# Substitutions in a minibinder against a Bacteroidota protein

The site on this target, an NADH:ubiquinone oxidoreductase intermediate-associated protein 30 domain-containing protein from Bacteroidota, poses a problem of mixed chemistry. Nonpolar side chains lie among glycine-rich loops and charged groups, so a binder has to cover greasy surface while compensating the polar atoms that it takes away from water.

Target sequence: MEKIYTFSTQTNINEWRIVNDGVMGGVSKSSLVLTDAGQGQFSGQVSLANNGGFASIQLNTMIALAAENKYIILRVKGDGKHYEFRLKGDISQSESYVHKFATSGEWETIKLAISEFYPQFRGRQLNSPHFNFKSIKQLSFLIANKQEEDFELLIDWIGLE

Starting binder, 63 residues in three helices: NPMTEEERIEELYREFDRLYAMYTPEERVLADARLADAQIRIDKGLVDVVTFLEMLLAFLKAN

Co-folded model of the target and the binder:
């Protein structure tokens, strides 16, 4: 297992972009800040107003994938809510490759099979190959559960196995 | 009945693609951001797809 991103007290949090539902008039709010322990705290309020209902953070990166890499590993502490981890193999691609995950409310290590990341485009799961790019060029965390809710996801590190 | 919901959705996407193809690279910067937001809303079932696409196309044609 190799850590591909680790939050620490020295992390430049501005490498991440906050991308909420505001471009089309949504009013969800979120932030990403470092805790005193050096973990990423992704938190906010999801609103369904104005046909919104999502919050996300995105990181543009360059992570080479070897043929033996099978899993994305997340070290997180959530709030019992469901989240998505999303990948792109090329920044210019329209579709995202998506894996959902639940959280327990405790620190946990979550294992996401790369072969289970399915592409979505225009609200539909595409009938095309699973994520099979040679690199990850964008990764993101997203919450969208079709309800008004406050949320908090603590993120320690992201790994590759 | 002249058109199913699925056929209407396909028609709306074709019209969007036609308009998008006529945009300059500069015009596409804003359109891409709006499309990315819209794709998430549709993907997550936050909107009725037909109503939302009709609203988006009307907005794009007015500008």
């Amino acid at each position: 297992m190799e850590k591909i991103y680790t939050f620490s007290t020295q992390t430049n949090i501005n490498e991440w972009r906050i991308v909420n539902d505001g471009v089309m008039g949504g009013v969800s709010k979120s932030s990403l800040v470092l805790t005193d322990a050096g973990q990423g705290q992704f938190s906010g309020q999801v609103s369904l107003a104005n046909n919104g209902g999502f919050a996300s953070i995105q990181l543009n990166t360059m992570i080479a994938l070897a043929a033996e890499n099978k899993y994305i590993i997340l070290r997180v502490k959530g709030d019992g809510k469901h989240y998505e981890f999303r990948l792109k193999g090329d920044i210019s691609q329209s579709e995202s490759y998506v894996h959902k995950f639940a959280t327990s409310g405790e620190w946990e290590t979550i294992k996401l099979a790369i072969s289970e990341f399915y592409p979505q485009f225009r609200g539909r799961q595409l009938n095309s190959p699973h994520f099979n790019f040679k690199s990850i060029k964008q990764l993101s965390f997203l919450i969208a559960n079709k309800q008004e809710e406050d949320f908090e996801l603590l993120i320690d590190w992201i790994g590759l196995e | 009945n002249p058109m199913t919901e699925e056929e209407r959705i396909e028609e709306l996407y074709r019209e969007f693609d036609r308009l998008y193809a006529m945009y300059t690279p500069e015009e596409r910067v804003l359109a891409d951001a709006r499309l990315a937001d819209a794709q998430i809303r549709i993907d997550k079932g936050l909107v009725d797809v037909v109503t939302f696409l009709e609203m988006l196309l009307a907005f794009l044609k007015a500008n």

All structures and binding outcomes described here are computed predictions, and none comes from an experiment. Each design makes one substitution in the binder and is compared with the running best, which is initially the starting binder.

Design 1. For the binder carrying F52V, predicted association with the target is strongly favored over the starting binder. In helix 3, Phe52 rests against target Met24, which the smaller valine only grazes. Binder Ala38 and Met55 now reach Met24, and Met55 also meets target Asn51, although binder Asp37 loses two hydrogen bonds to the target backbone. Removing the ring may let its neighbors settle around the methionine. F52V is carried forward.

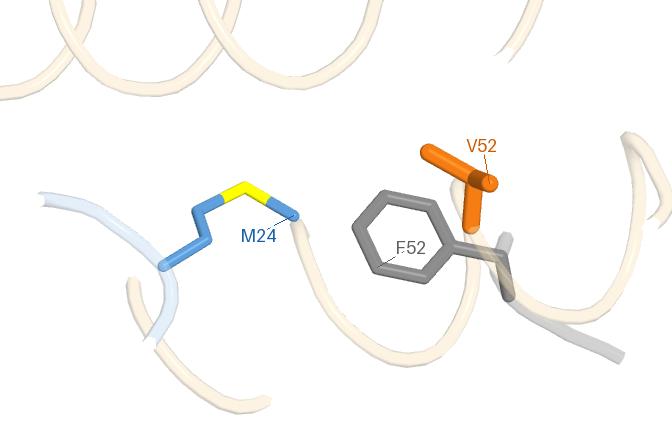
F52V beside target Met24, with the old side chain in gray, the new one in orange and target residues in blue. Dashes in these pictures mark polar contacts in a single prediction; the description keeps to bonds found in a majority of the models.

Design 2. F59Y is expected to leave binding about as it is. Both rings at this helix 3 position contact target Met24, and tyrosine adds hydrogen bonds to the backbone of target Met24 and Gly25. These bonds may only repay the cost of removing water from the hydroxyl. The running best keeps Phe59.

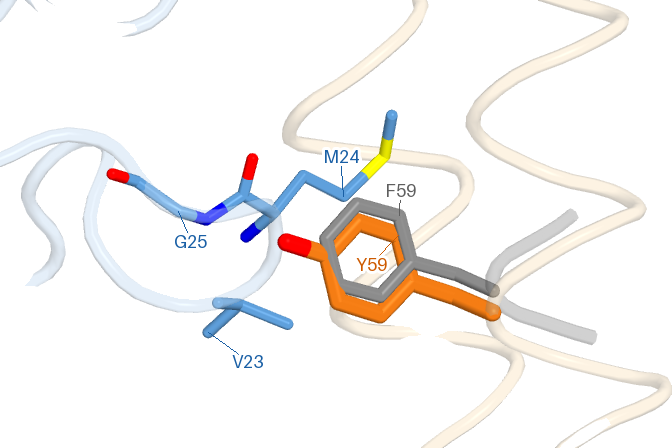
F59Y with target Val23, Met24 and Gly25.

Design 3. The prediction for L56Y is that binding is sharply down. Leu56, in helix 3, lies against target Met24, whereas the tyrosine variant cannot be placed reliably on the target. A longer, rigid side chain may not fit in the space that leucine fills. Leu56 stays.

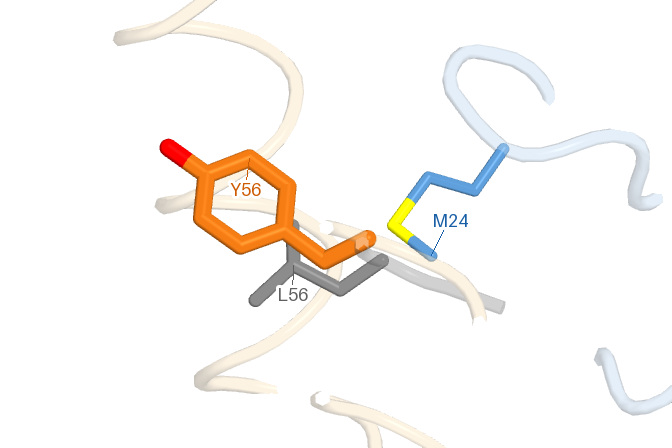
L56Y beside target Met24.

Design 4. For the I40Q variant, the modelled interface binds far worse. Ile40, in helix 2, covers target Phe54 and Leu142, and no dependable bound arrangement emerges with glutamine. A polar amide is probably a poor partner for these two hydrophobic side chains, which offer it no hydrogen bonds. The substitution is dropped.

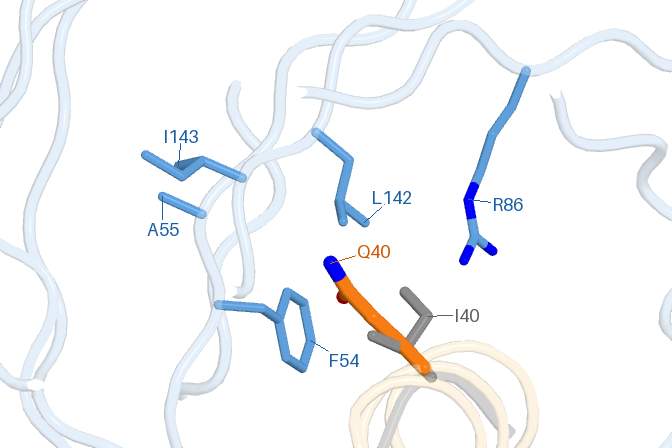
I40Q laid onto the earlier design's pose, near target Phe54, Arg86 and Leu142.

Design 5. According to the prediction, the L46V variant binds the target far worse than the running best. From the loop after helix 2, Leu46 reaches target Gly53 and Lys146, while valine only brushes target Asn51. The binder shifts, gaining contacts with target Arg122 but losing the contact of its Ala38 with target Met24. Leucine's length appears to help hold the binder in position, and Leu46 is retained.

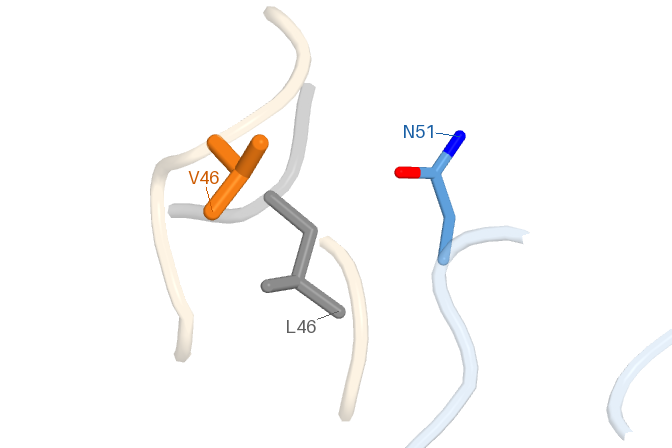
L46V near target Asn51, with the old binder laid onto the new pose.

Design 6. For the binder carrying V49E, computed association is favored over the running best. Val49, in helix 3, has no consistent target contact, and glutamate just reaches target Arg122 and Gly123. Binder Asp43 meanwhile loses a hydrogen bond to target Gln120. A negative charge plausibly suits a target loop bearing Arg122 and Arg124, though such light contact does not establish the cause. V49E joins F52V in the running best.

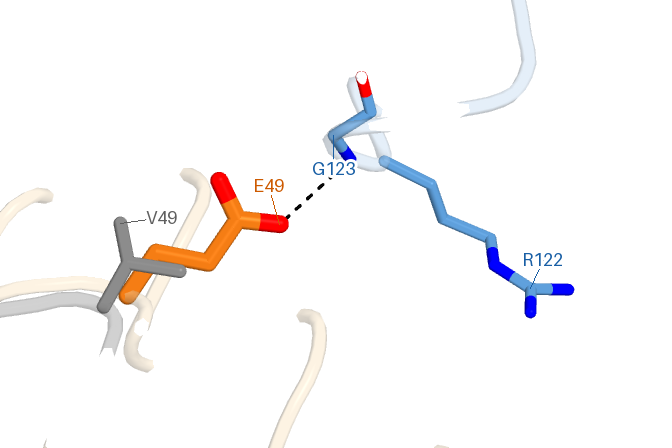
V49E with target Arg122 and Gly123.

Design 7. F59H is expected to weaken binding. Histidine touches target Met24 just as phenylalanine does, so the contacts alone do not explain the loss. Since tyrosine is tolerated here, the methionine may prefer a six-membered aromatic ring to the smaller, more polar imidazole. Phe59 remains.

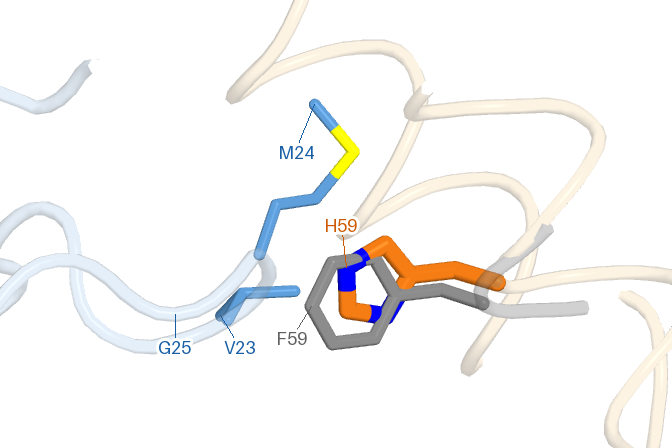
F59H with target Val23, Met24 and Gly25.

Design 8. The call for R34W is that predicted binding is far down. Arginine and tryptophan at this helix 2 position both lie against target Val23 and Met24. Elsewhere, binder Leu56 loses target Met24 and binder Gln39 loses target Arg122. The rigid indole may disturb neighboring packing that the flexible arginine accommodates. The running best is unchanged.

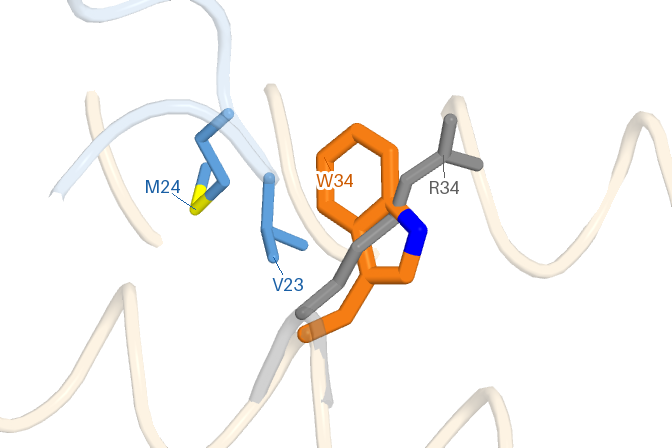
R34W beside target Val23 and Met24.

Design 9. For the Y13Q variant, the interface is predicted to bind worse. Tyr13, in helix 1, lies along target Arg122. Glutamine keeps that contact, but binder Gln39 loses its own contact with the arginine. A broad aromatic face may support the arginine side chain better than a small amide does. Tyr13 is kept.

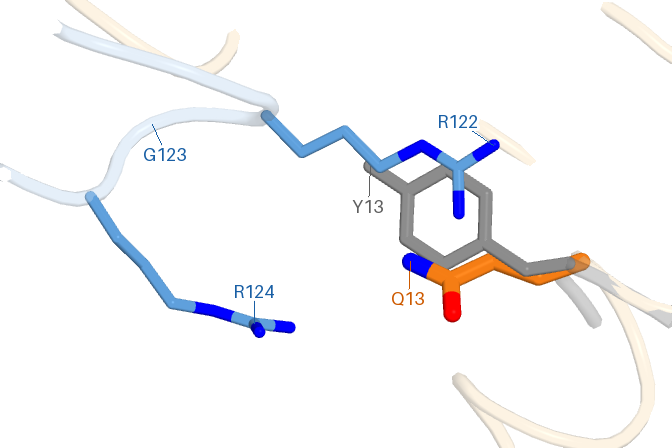
Y13Q with target Arg122, Gly123 and Arg124.

Design 10. According to the prediction, the D37M variant binds far worse than the running best. Asp37, in helix 2, sits against target Met24 and Phe54, and the methionine variant has no well-defined placement. Although these partners are nonpolar, the position also faces target backbone, to which aspartate hydrogen-bonds in the starting binder. A long, uncharged side chain probably fits that setting poorly, and Asp37 stays.

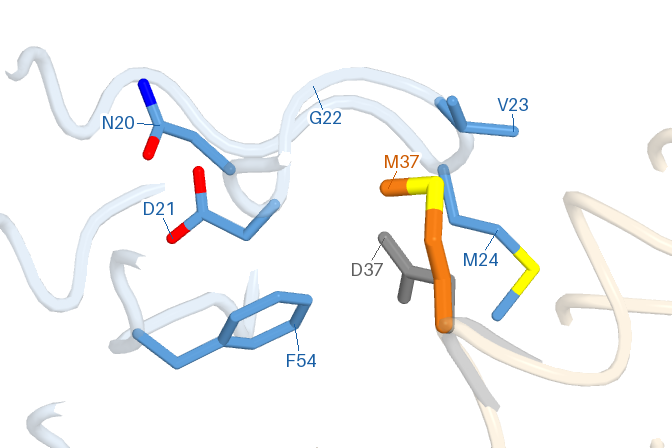
D37M laid onto the earlier design's pose, near target Asp21, Val23, Met24 and Phe54.

Design 11. For the binder carrying R41K, predicted association is strongly disfavored relative to the running best. Arg41, in helix 2, hydrogen-bonds to the backbone of target Asp21, Asn50 and Asn51 while lying against target Met24. Lysine preserves the charge but yields no trustworthy complex. Its single amino group presumably cannot bridge several carbonyls as the planar guanidinium does. Arg41 is retained.

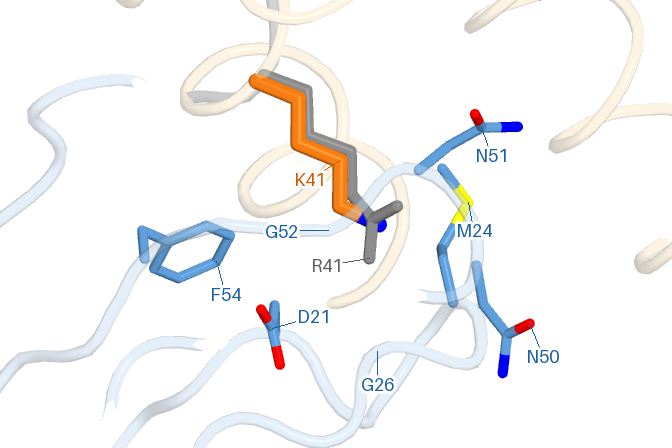
R41K laid onto the earlier design's pose, near target Asp21, Met24, Asn50 and Asn51.

Design 12. L46G is expected to weaken binding greatly. Glycine gives up leucine's contacts with target Gly53 and Lys146 and forms no lasting ones of its own. The binder shifts, and its Lys44 no longer rests against target Glu84. As with valine, the loop seems to lack the reach to brace itself on the target, and glycine may also make it more flexible. The substitution is dropped.

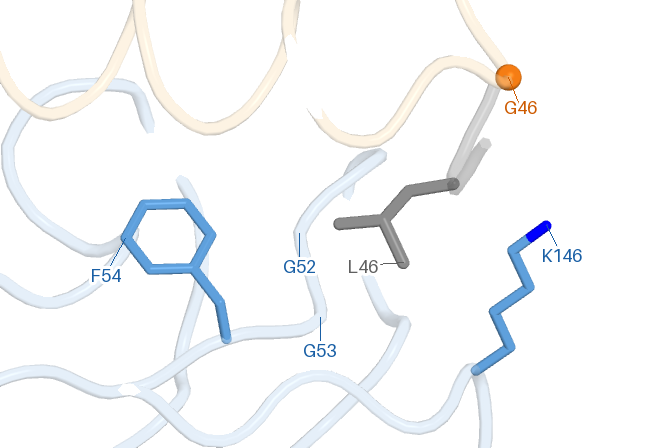
L46G with target Gly52, Gly53, Phe54 and Lys146.

Design 13. For L56W, the computed result is that binding is steeply down. Tryptophan still contacts target Met24, but binder Tyr13 and Gln39 lose their packing against target Arg122, with Gln39 meeting target Ser94 and Phe121 instead. Together with the tyrosine result, this suggests that a large ring at position 56 unsettles the wider interface. Leu56 remains.

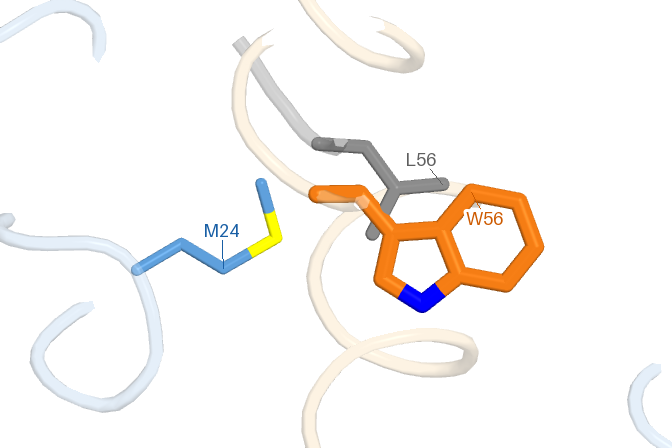
L56W beside target Met24.

Design 14. For the A36W variant, the modelled interface binds better. Ala36, in helix 2, scarcely reaches target Gln120. Tryptophan spreads across the target strands, contacting Val19, Phe54, Gln58, Arg86 and Ser140 and hydrogen-bonding to Ser56. Binder Glu6 also gains a salt bridge to target Arg124, while a few contacts lapse, including that of binder Leu46 with target Lys146. The indole probably helps by covering unused surface while finding a partner for its NH. A36W is carried forward with F52V and V49E.

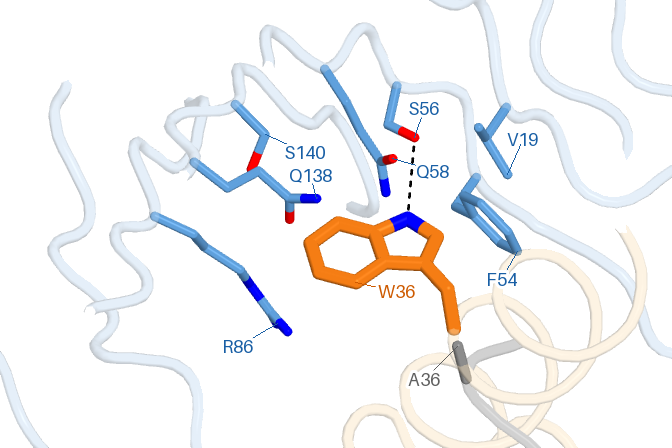
A36W with target Val19, Phe54, Ser56, Gln58, Arg86 and Ser140.

Design 15. According to the prediction, the R34I variant binds far worse than the running best. Isoleucine still touches target Val23 and Met24 but lacks the hydrogen bond that Arg34 now makes to the Val23 backbone. The salt bridge from binder Glu6 to target Arg124 also disappears. Because tryptophan fares poorly too, nonpolar contact alone seems unable to replace a flexible chain with a polar tip. Arg34 stays.

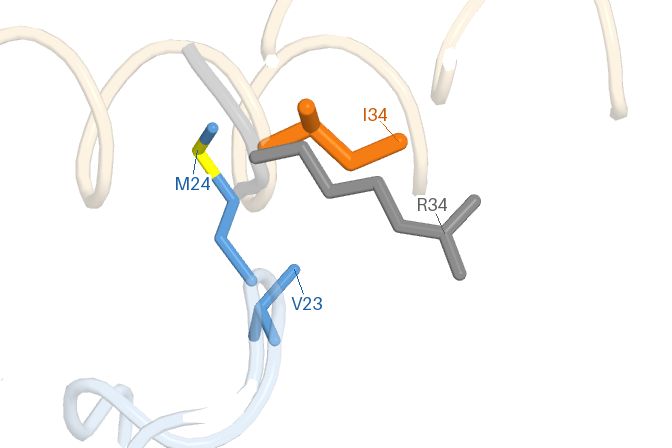
R34I beside target Val23 and Met24.

Design 16. For the binder carrying M55I, predicted association is on par with the running best. Methionine and isoleucine at this helix 3 position both contact target Met24, and no other contacts change. The branched side chain apparently supplies comparable nonpolar surface. The running best keeps Met55.

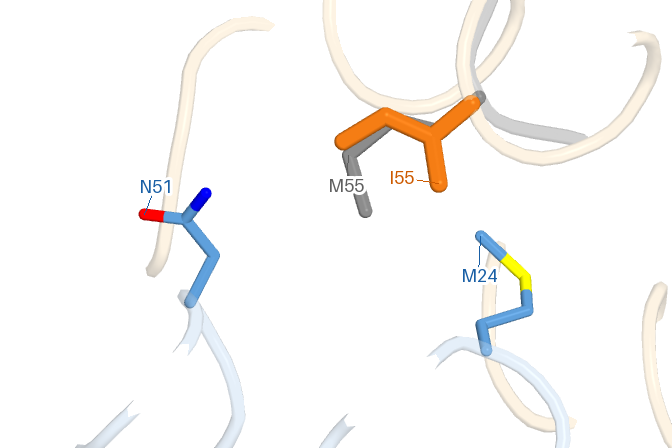
M55I with target Met24 and Asn51.

Design 17. M55L is expected to leave binding essentially unchanged. Leucine likewise preserves the contact with target Met24. Three differently shaped side chains perform alike here, which suggests that the position accepts medium-sized hydrophobic residues without demanding an exact fit. Met55 is again retained.

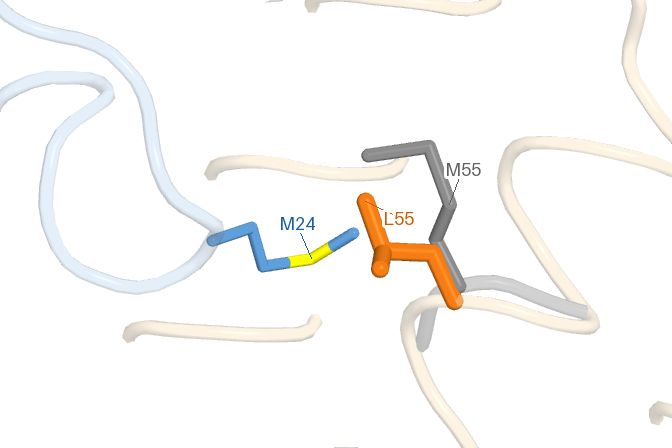
M55L beside target Met24.

Design 18. The prediction for D37V is that binding is far down. In the running best, Asp37 contacts target Asp21, Val23, Met24 and Phe54 and hydrogen-bonds to the Met24 backbone. Valine loses that bond and the Val23 contact, and binder Arg41 loses its bonds to the backbone of target Asp21 and Asn50. The aspartate may therefore both engage the target and help position Arg41, one helical turn away. The substitution is dropped.

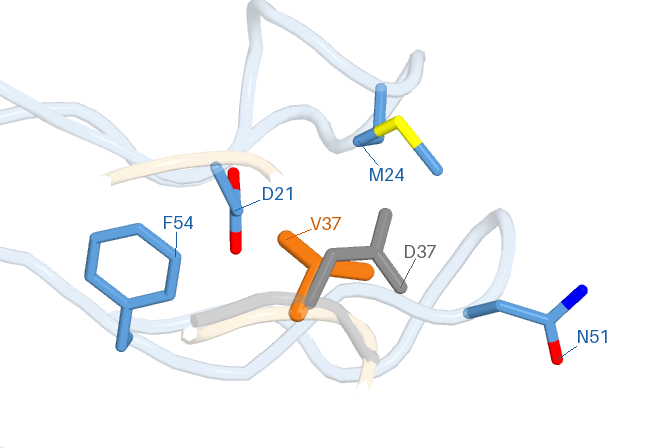
D37V near target Asp21, Met24, Asn51 and Phe54, with the old binder laid onto the new pose.

Design 19. For the D37T variant, the interface is predicted to bind far worse. No reliable bound structure results, so its contacts cannot be compared with those of aspartate around target Met24. Given the methionine and valine results, the position appears to need the charge or geometry of the carboxylate, which a small hydroxyl-bearing side chain does not supply. Asp37 is kept.

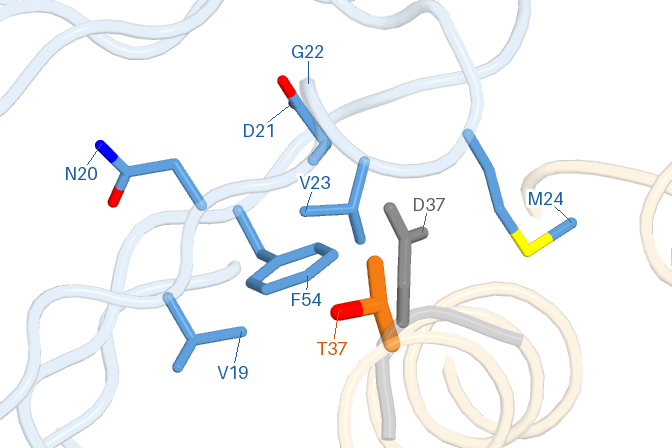
D37T laid onto the earlier design's pose, near target Asp21, Val23, Met24 and Phe54.

The best design overall is design 14, which carries A36W, V49E and F52V. It is predicted to bind far better than the starting binder, and its interface is modelled with confidence.

Final sequence: NPMTEEERIEELYREFDRLYAMYTPEERVLADARLWDAQIRIDKGLVDEVTVLEMLLAFLKAN

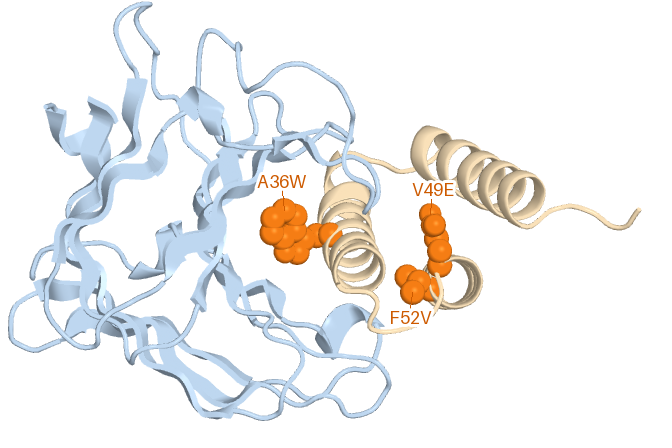
The final complex, with the target in pale blue, the binder in pale orange and the side chains that differ from the start as orange spheres.

The predictions favor a binder whose helix 2 carries the core of the interface with both polar and nonpolar side chains. Arg34, Asp37 and Arg41 hydrogen-bond to the target backbone, and every replacement tried at these positions is strongly disfavored, even lysine for Arg41. Beside them, binder Ile40 supplies hydrophobic cover for target Phe54 and Leu142, and a tryptophan at binder position 36 extends the interface over the target strands.

Around target Met24, the predictions favor carefully sized side chains on helix 3: valine over phenylalanine at 52, methionine, isoleucine or leucine at 55, leucine at 56, and phenylalanine or tyrosine at 59. At the edges they favor binder Leu46 against target Gly53, binder Tyr13 against target Arg122, and binder Glu49, which forms a salt bridge with target Arg124 in the final model.

The changes to avoid, on these predictions, are large rings at binder positions 52 and 56, shorter side chains at 46, glutamine at 13 or 40, histidine at 59, and the exchange of a backbone-binding polar residue for a hydrophobic one merely because the nearby target side chains are nonpolar.